The target is a GGDEF domain-containing protein from Gammaproteobacteria. The site is a strand along its β-sheet, together with the neighboring helix and loops, and the binder is a 63-residue minibinder.

Target sequence: MLSTVIVLFCRRLTESEAKALELAYQDPLTGLSNKRYVDVLFGQALQLANRPHQALAVFYIDLDNFKPINDSAGHKTGDAVLQEVARRLKASLRSTDICARIGGDEFVVIATQIEQEEYVQEIAAKLLKQMQQPVVIDGHSYELGASIGVSLHPRHGQELAKQFALPKAG

Starting binder: PKRTLMAVLKDKKTGEEVMLYMSLDPNQDPEERLEKEAEKQLKILKEEGYDLNNIVQEDYTVQ

Modelled complex:
């Protein structure tokens, strides 16, 4: 339904206007949503998340070791790494999930319609595992890792700690 | 292979929580890694409009 509306709307735009909209809302390197667009999409998703049984989870992803790759292998290699990361994120998500690049090596994922908080753990583990796999650019392998911060909406106090069953550090 | 460090940050006033999942190299100190990541994630969340001013780190797990 939404894609049908977008197609009908685009028939009335010039190529220049369509390009301007693309530049306003997309990250040109990765093709993911940019920060401005993900802020809009989050606001819309949050309104739905206040409805019963429609929680969402936000994943703030920061790459480990990205700056050293830029410093040692150059920005073209760094750009290729970011493109592969974006590909892995998109491949790991449902079509209804939102994926954005909000900074140099910072990404956001929004998973909607969360019915069980255990699913959030599964997504986080899956994303982290994908980011831990080496990236191969022009026959060279680059080690990566990630840090992922996860919040639920609407926010709930102690449910996340109980869900993860974290032991006390001695 | 890399390990996974998991932790929860909790706002003492609101009870709101943030889960952390981090890659941990074999030679990394889990507590040092967590301290650095907690600061970074709180900065990102604050820039995105989340007000997590009374954060306490809960216990952590390494797998």
């Amino acid at each position: 339904m939404l894609s049908t509306v977008i197609v009908l709307f685009c028939r009335r735009l010039t190529e220049s206007e369509a390009k301007a909209l693309e530049l306003a809302y997309q990250d040109p390197l990765t093709g993911l949503s940019n920060k401005r667009y993900v802020d809009v999409l989050f606001g819309q998703a949050l309104q739905l998340a206040n409805r019963p049984h429609q929680a969402l989870a936000v994943f703030y992803i920061d790459l480990d070791n990205f700056k050293p790759i830029n410093d040692s292998a150059g920005h073209k290699t760094g750009d290729a790494v970011l493109q592969e990361v974006a590909r892995r994120l998109k491949a790991s998500l449902r079509s209804t999930d939102i994926c954005a690049r909000i900074g140099g090596d910072e990404f956001v994922v929004i998973a909607t319609q969360i019915e069980q908080e255990e699913y959030v753990q599964e997504i986080a583990a899956k994303l982290l595992k994908q980011m831990q796999q080496p990236v191969v650019i022009d026959g060279h392998s680059y080690e990566l890792g990630a840090s992922i911060g996860v919040s639920l909406h609407p926010r709930h106090g102690q449910e996340l700690a109980k869900q993860f069953a974290l032991p006390k550090a001695g | 292979p890399k390990r996974t460090l998991m932790a929860v940050l909790k706002d003492k006033k609101t009870g709101e929580e943030v889960m952390l999942y981090m890659s941990l190299d074999p030679n990394q100190d889990p507590e040092e890694r967590l301290e650095k990541e907690a600061e970074k994630q709180l900065k990102i969340l604050k820039e995105e409009g989340y007000d997590l001013n009374n954060i306490v780190q809960e216990d952590y797990t390494v797998q």

Every structure and binding outcome here comes from prediction; none has been measured. Each mutant of the binder is made from, and compared with, the best design so far, called the template.

What happens when arginine 3, in the first strand, changes to lysine? The mutant is predicted to bind better and becomes the template. Both positive side chains only graze target Gln132, so the contacts do not explain the gain.

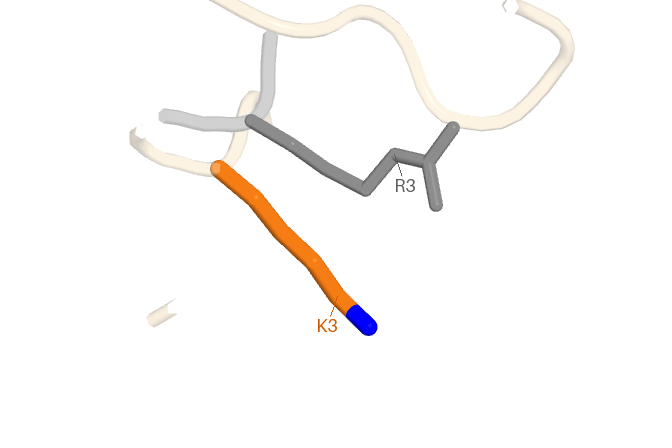
Arginine 3 to lysine, with the old side chain gray and the new one orange; target residues, blue in other close-ups, are too distant to appear. Throughout, dashed lines are the polar contacts of just the one model drawn; only those that persist from model to model count as bonds in the text.

What about methionine 22 to leucine, in the second strand? This mutant is predicted to bind far worse and is dropped. Either residue rests against target Ser147, but binder Glu37 loses its packing there, and binder Tyr50 loses a hydrogen bond to target Tyr60. The cost may therefore be indirect.

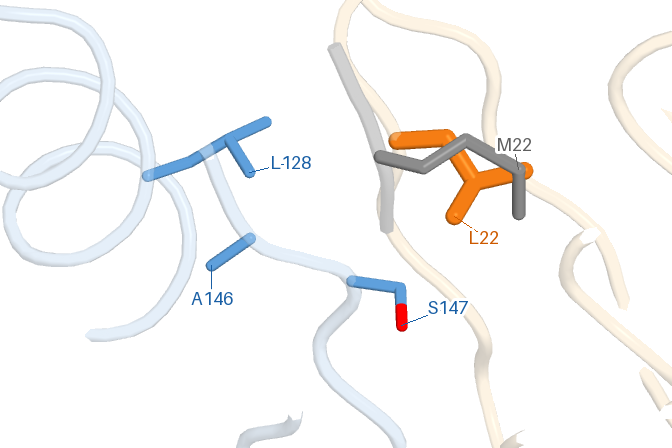
Methionine 22 to leucine, beside target Leu128, Ala146 and Ser147.

How does methionine 22 to proline fare with glutamine 41 to tryptophan, in the first helix? The pair is predicted to bind far worse, and no reliable placement on the target emerges. Proline lacks a backbone amide hydrogen and could distort the strand, although this mutant cannot separate the two mutations.

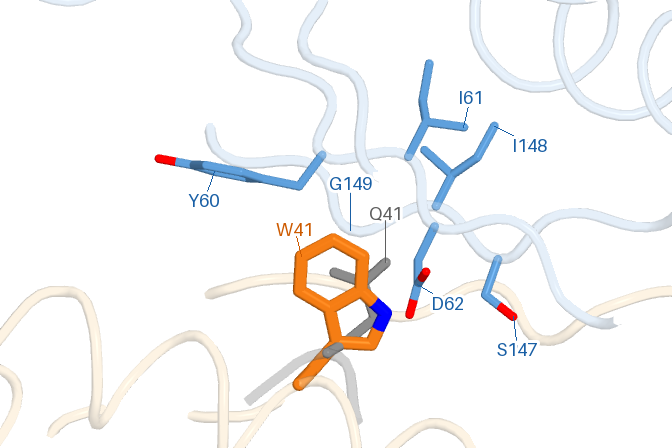
Glutamine 41 to tryptophan, near target Tyr60, Asp62, Ser147 and Gly149.

What follows from glutamate 17 to aspartate, in the second strand, plus glutamate 37 to asparagine, in the first helix? Predicted binding is about the same, and the template stays. Residue 17 moves its contacts from target Gln158, Glu159 and Leu160 to Ala161. Binder Asn37 removes a negative charge near target Asp62 and Asp64 but gives up a hydrogen bond to Ser147, so the effects may cancel.

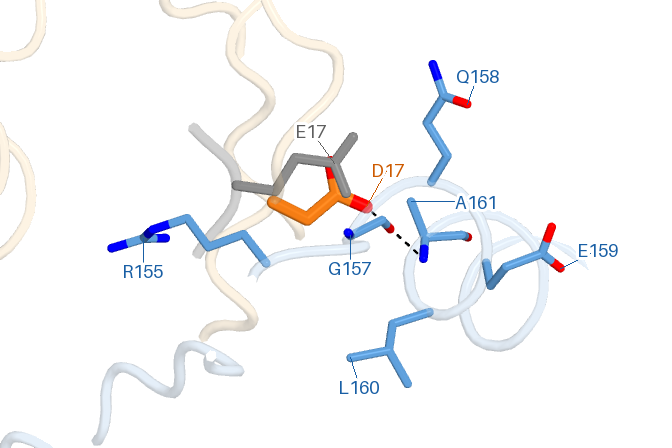
Glutamate 17 to aspartate, with target Arg155 and Gly157 through Ala161.

And glutamine 41 to tryptophan alone? It is predicted to bind far better and is carried forward. Glutamine hydrogen-bonds to target Tyr60 and Ser147; in a shifted pose, tryptophan lies against Tyr60, Gly149 and Phe164. Its broad ring probably suits these aromatics and the room left by glycine. This points to proline as the likely problem in the earlier pair.

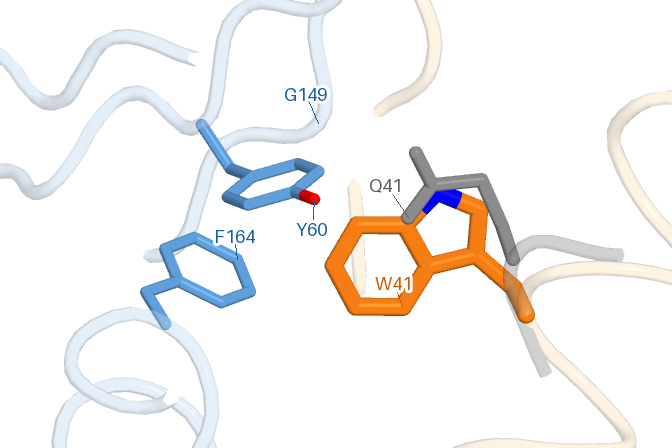
Glutamine 41 to tryptophan, with the old binder overlaid on the new pose, by target Tyr60, Gly149 and Phe164.

What does arginine 33 to alanine do in the first helix? The resulting design is predicted to bind far worse. Arginine forms a salt bridge with target Asp64 and a hydrogen bond with Ser147, while alanine keeps no lasting contact, suggesting that a polar anchor is lost.

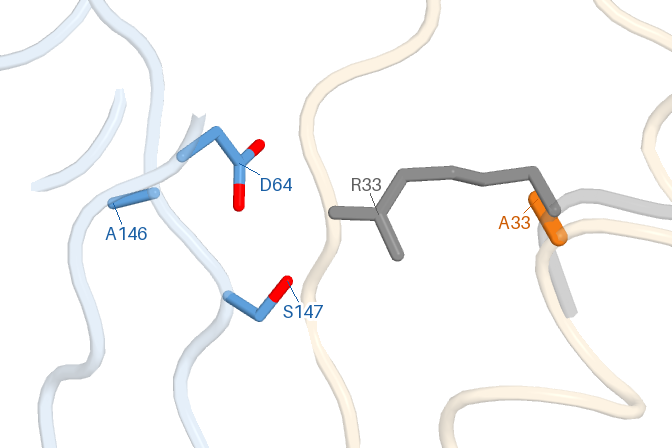
Arginine 33 to alanine, facing target Asp64, Ala146 and Ser147.

What if glutamate 16 to aspartate, in the second strand, accompanies methionine 22 to leucine? This combination is predicted to bind better, and both mutations enter the template. Where glutamate simply leans on target His156 and Gly157, the shorter aspartate hydrogen-bonds to both backbones and to the histidine side chain. Binder Thr14 settles against the same loop, and binder Glu48 gains a salt bridge to target Arg155. Leucine sits against target Ser147. The loop contacts are a plausible cause, but neither mutation is tested alone on this template.

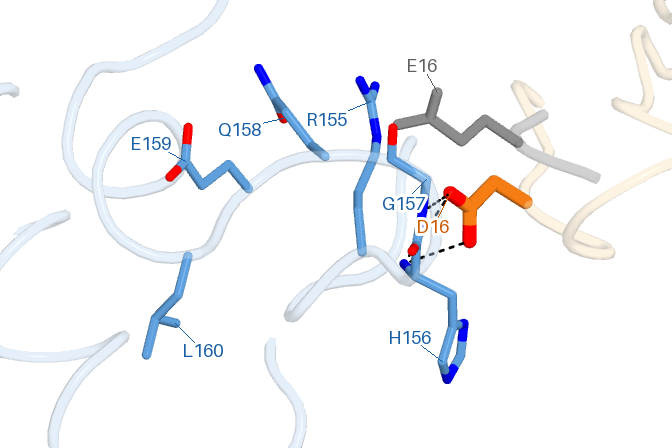
Glutamate 16 to aspartate, along target Arg155 through Leu160.

How does leucine 20 to glutamate, also in the second strand, turn out? It is predicted to bind far worse. Leucine only brushes target Ile148 and Gly149. Glutamate pairs its backbone with target Val150, but the pose shifts, costing binder Thr14 its loop contacts and binder Asp16 a hydrogen bond. A charge may fit poorly here.

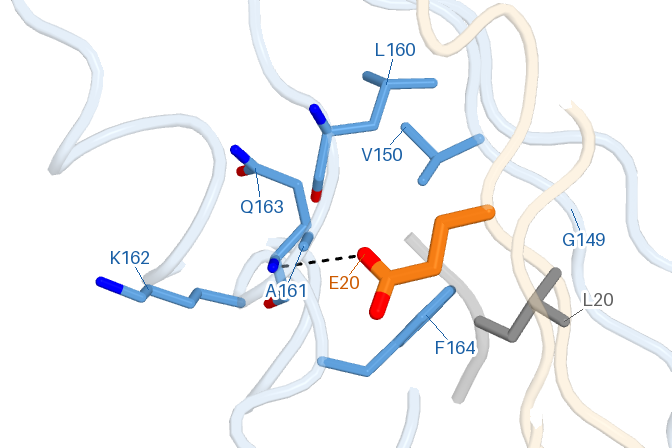
Leucine 20 to glutamate, with target Gly149, Val150 and Leu160 through Phe164.

What about arginine 33 to lysine? Predicted binding hardly changes, and arginine stays. Lysine keeps the salt bridge to target Asp64 without the hydrogen bond to Ser147. Set beside the alanine result, this suggests that the charge is what matters.

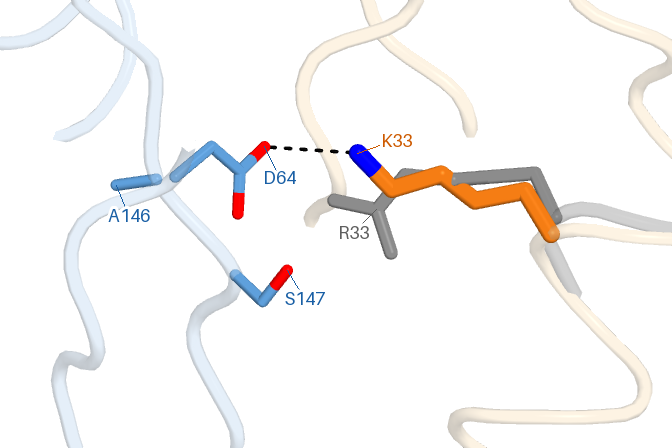
Arginine 33 to lysine, near target Asp64, Ala146 and Ser147.

What comes of aspartate 16 to glutamate with tryptophan 41 to arginine? The mutant is predicted to bind far worse. Glutamate moves the hydrogen bonds along to target Gln158 through Leu160, and binder Thr14 leaves the loop. Arginine meets target Phe164 in place of Tyr60 and Gly149. Either mutation could contribute.

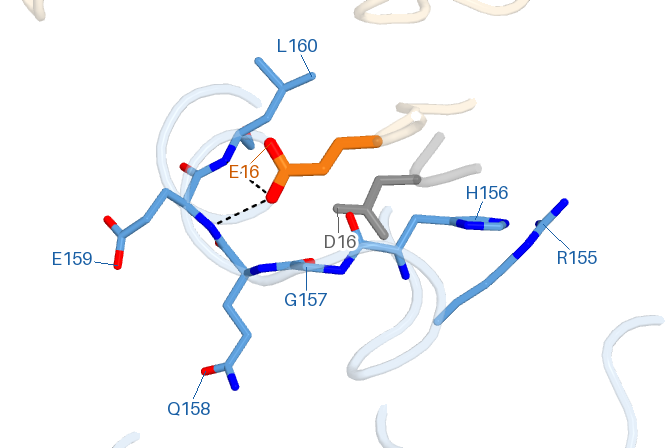
Aspartate 16 to glutamate, beside target Arg155 through Leu160.

And aspartate 16 to phenylalanine with glutamate 37 to lysine? This pair is predicted to bind worse. Residue 37, previously just skimming target Ser147, gains a salt bridge to Asp62. Phenylalanine, however, rests on target Ser151 and abandons the hydrogen bonds to His156 and Gly157, a loss that may outweigh the new charge pair.

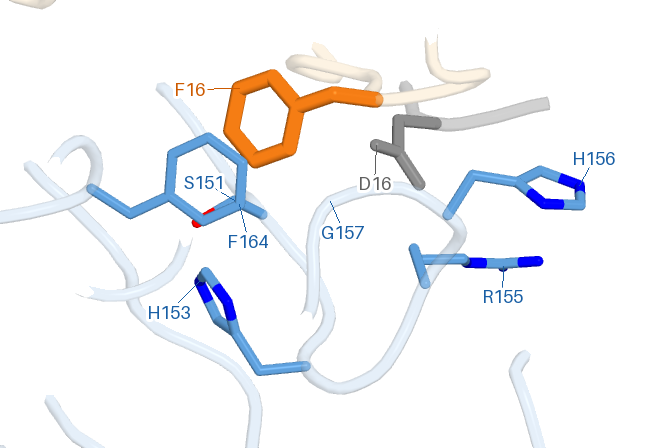
Aspartate 16 to phenylalanine, with target Ser151, Arg155, His156 and Gly157.

What is the effect of lysine 40 to glutamate, in the first helix? The design is predicted to bind about as well as the template, which is kept. The salt bridge to target Asp62 disappears and glutamate finds no stable partner, so that bridge appears dispensable.

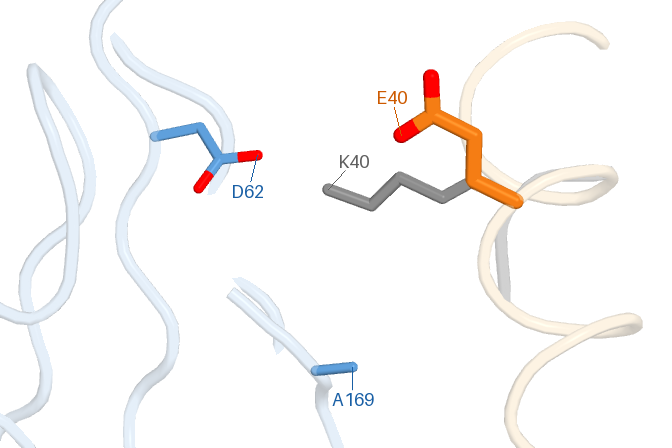
Lysine 40 to glutamate, near target Asp62 and Ala169.

How about tyrosine 21 to phenylalanine, in the second strand, with lysine 40 to arginine? Predicted binding is much the same, so neither is adopted. Phenylalanine preserves the packing against target Ala124 and Val150 and the backbone bond to Ile148, and adds contact with Gln121. Arginine maintains the bridge to target Asp62. The tyrosine hydroxyl seems unnecessary.

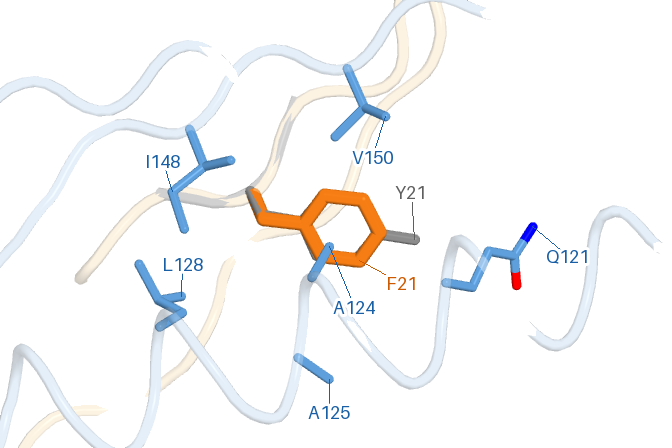
Tyrosine 21 to phenylalanine, among target Gln121, Ala124, Ile148 and Val150.

What does methionine 19 to arginine do on that strand? It leaves predicted binding essentially unchanged and is not retained. Side-chain packing against target Val150 goes, but the backbone hydrogen bond to it survives and may be the more important contact.

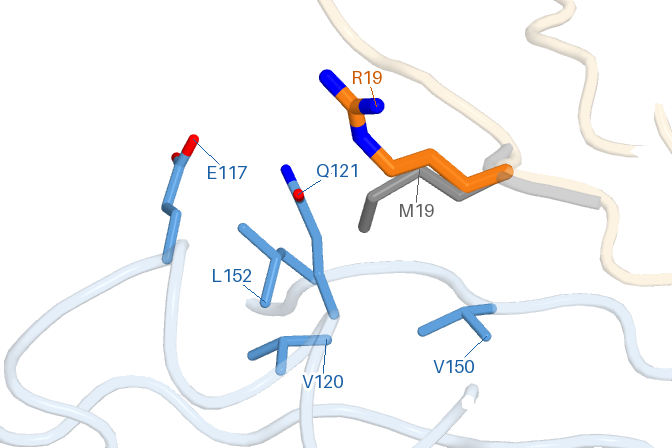
Methionine 19 to arginine, by target Glu117, Gln121, Val150 and Leu152.

What if tryptophan 41 to arginine comes with isoleucine 44 to glutamate, a helical turn away? The mutant is predicted to bind far worse. Arginine only skims target Tyr60 and Gly149, glutamate loses isoleucine's light touch near target Pro167, and the pose shifts. Both mutants carrying Arg41 fare badly, consistent with a preference for the aromatic ring, though neither isolates it.

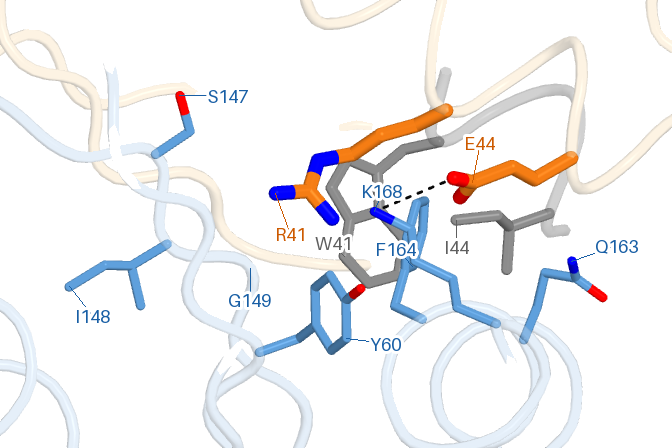
Tryptophan 41 to arginine and isoleucine 44 to glutamate, with target Tyr60, Gly149, Phe164 and Lys168.

How does threonine 14 to serine, in a loop, combine with serine 23 to histidine, in the second strand? The result is predicted to bind worse. Histidine keeps the backbone pairing with target Ala146 and adds packing against Leu128 and Met131, but loses the hydrogen bond to Gln132. Binder Ser14, lacking threonine's methyl group, no longer holds against target His156 and Gly157. Either loss could be responsible.

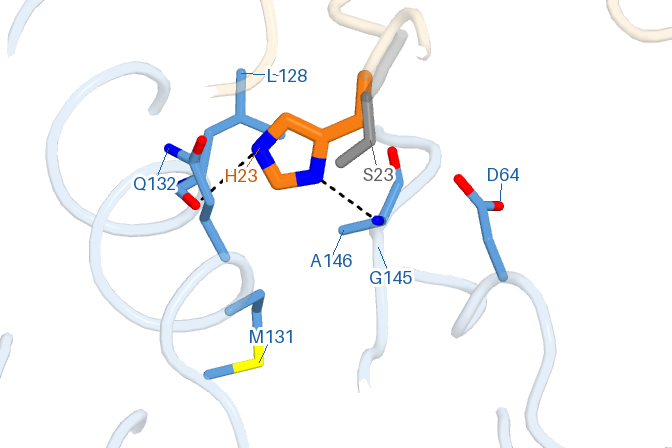
Serine 23 to histidine, near target Leu128, Met131, Gln132 and Ala146.

What about valine 18 to arginine with methionine 19 to leucine, neighbors in the second strand? This design is predicted to bind worse. Leucine extends its packing from target Val150 to Leu160 and Phe164. Arginine replaces a lightly touching valine and brings positive charge close to target Arg155. Repulsion may explain why the pose shifts and binder Thr14 and Asp16 lose loop contacts.

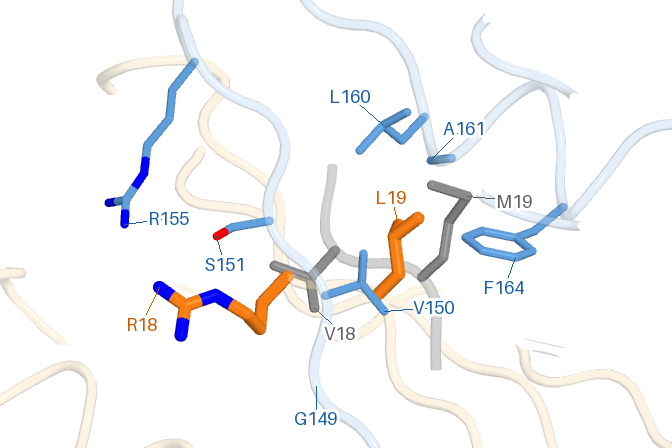
Valine 18 to arginine and methionine 19 to leucine, with target Val150, Arg155, Leu160 and Phe164.

And glutamate 17 to aspartate by itself? Predicted binding stays about level, and the template stands. The shorter side chain escapes the like charge of target Glu117, and the residue's backbone hydrogen-bonds to Arg155. Binder Glu48 loses its salt bridge to that arginine, perhaps offsetting the benefit.

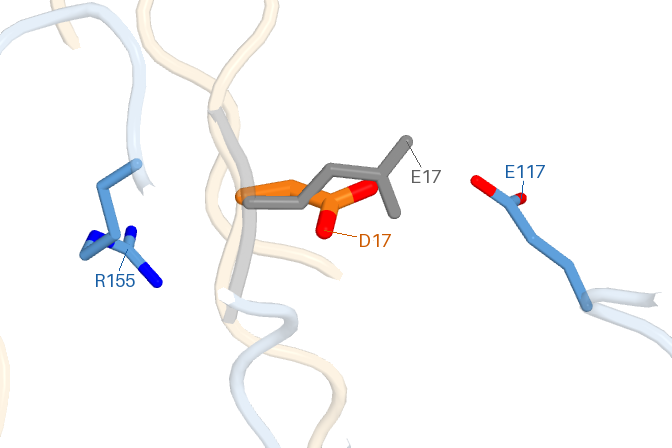
Glutamate 17 to aspartate, with target Glu117 and Arg155.

Which design comes out best? It carries arginine 3 to lysine, glutamate 16 to aspartate, methionine 22 to leucine and glutamine 41 to tryptophan. It is predicted to bind far better than the start, and its interface is modelled with confidence.

Final binder: PKKTLMAVLKDKKTGDEVMLYLSLDPNQDPEERLEKEAEKWLKILKEEGYDLNNIVQEDYTVQ

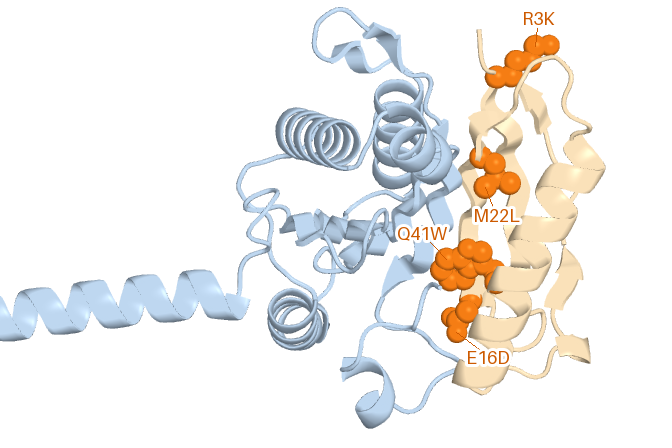
The final complex, with the target pale blue, the binder pale orange and the side chains that differ from the start as orange spheres.

What does this target want from a binder? The predictions favor a strand whose backbone at positions 19, 21 and 23 pairs with target Val150, Ile148 and Ala146. From the helix, they favor tryptophan at 41 against target Tyr60 and Gly149, and a long positive side chain at 33 reaching target Asp64. Binder Thr14 and Asp16 suit the target's His156–Gly157 loop: once these contacts form, every mutant predicted to bind worse loses the packing at 14.

There is latitude at binder positions 17, 19 and 40, and either tyrosine or phenylalanine serves at 21. Leucine at 22 depends on context, faring badly alone on an early template. The predictions disfavor alanine at 33 and glutamate at 20. With less certainty, because they appear only in paired mutations, they also disfavor proline at 22, arginine at 18 or 41, and phenylalanine at 16.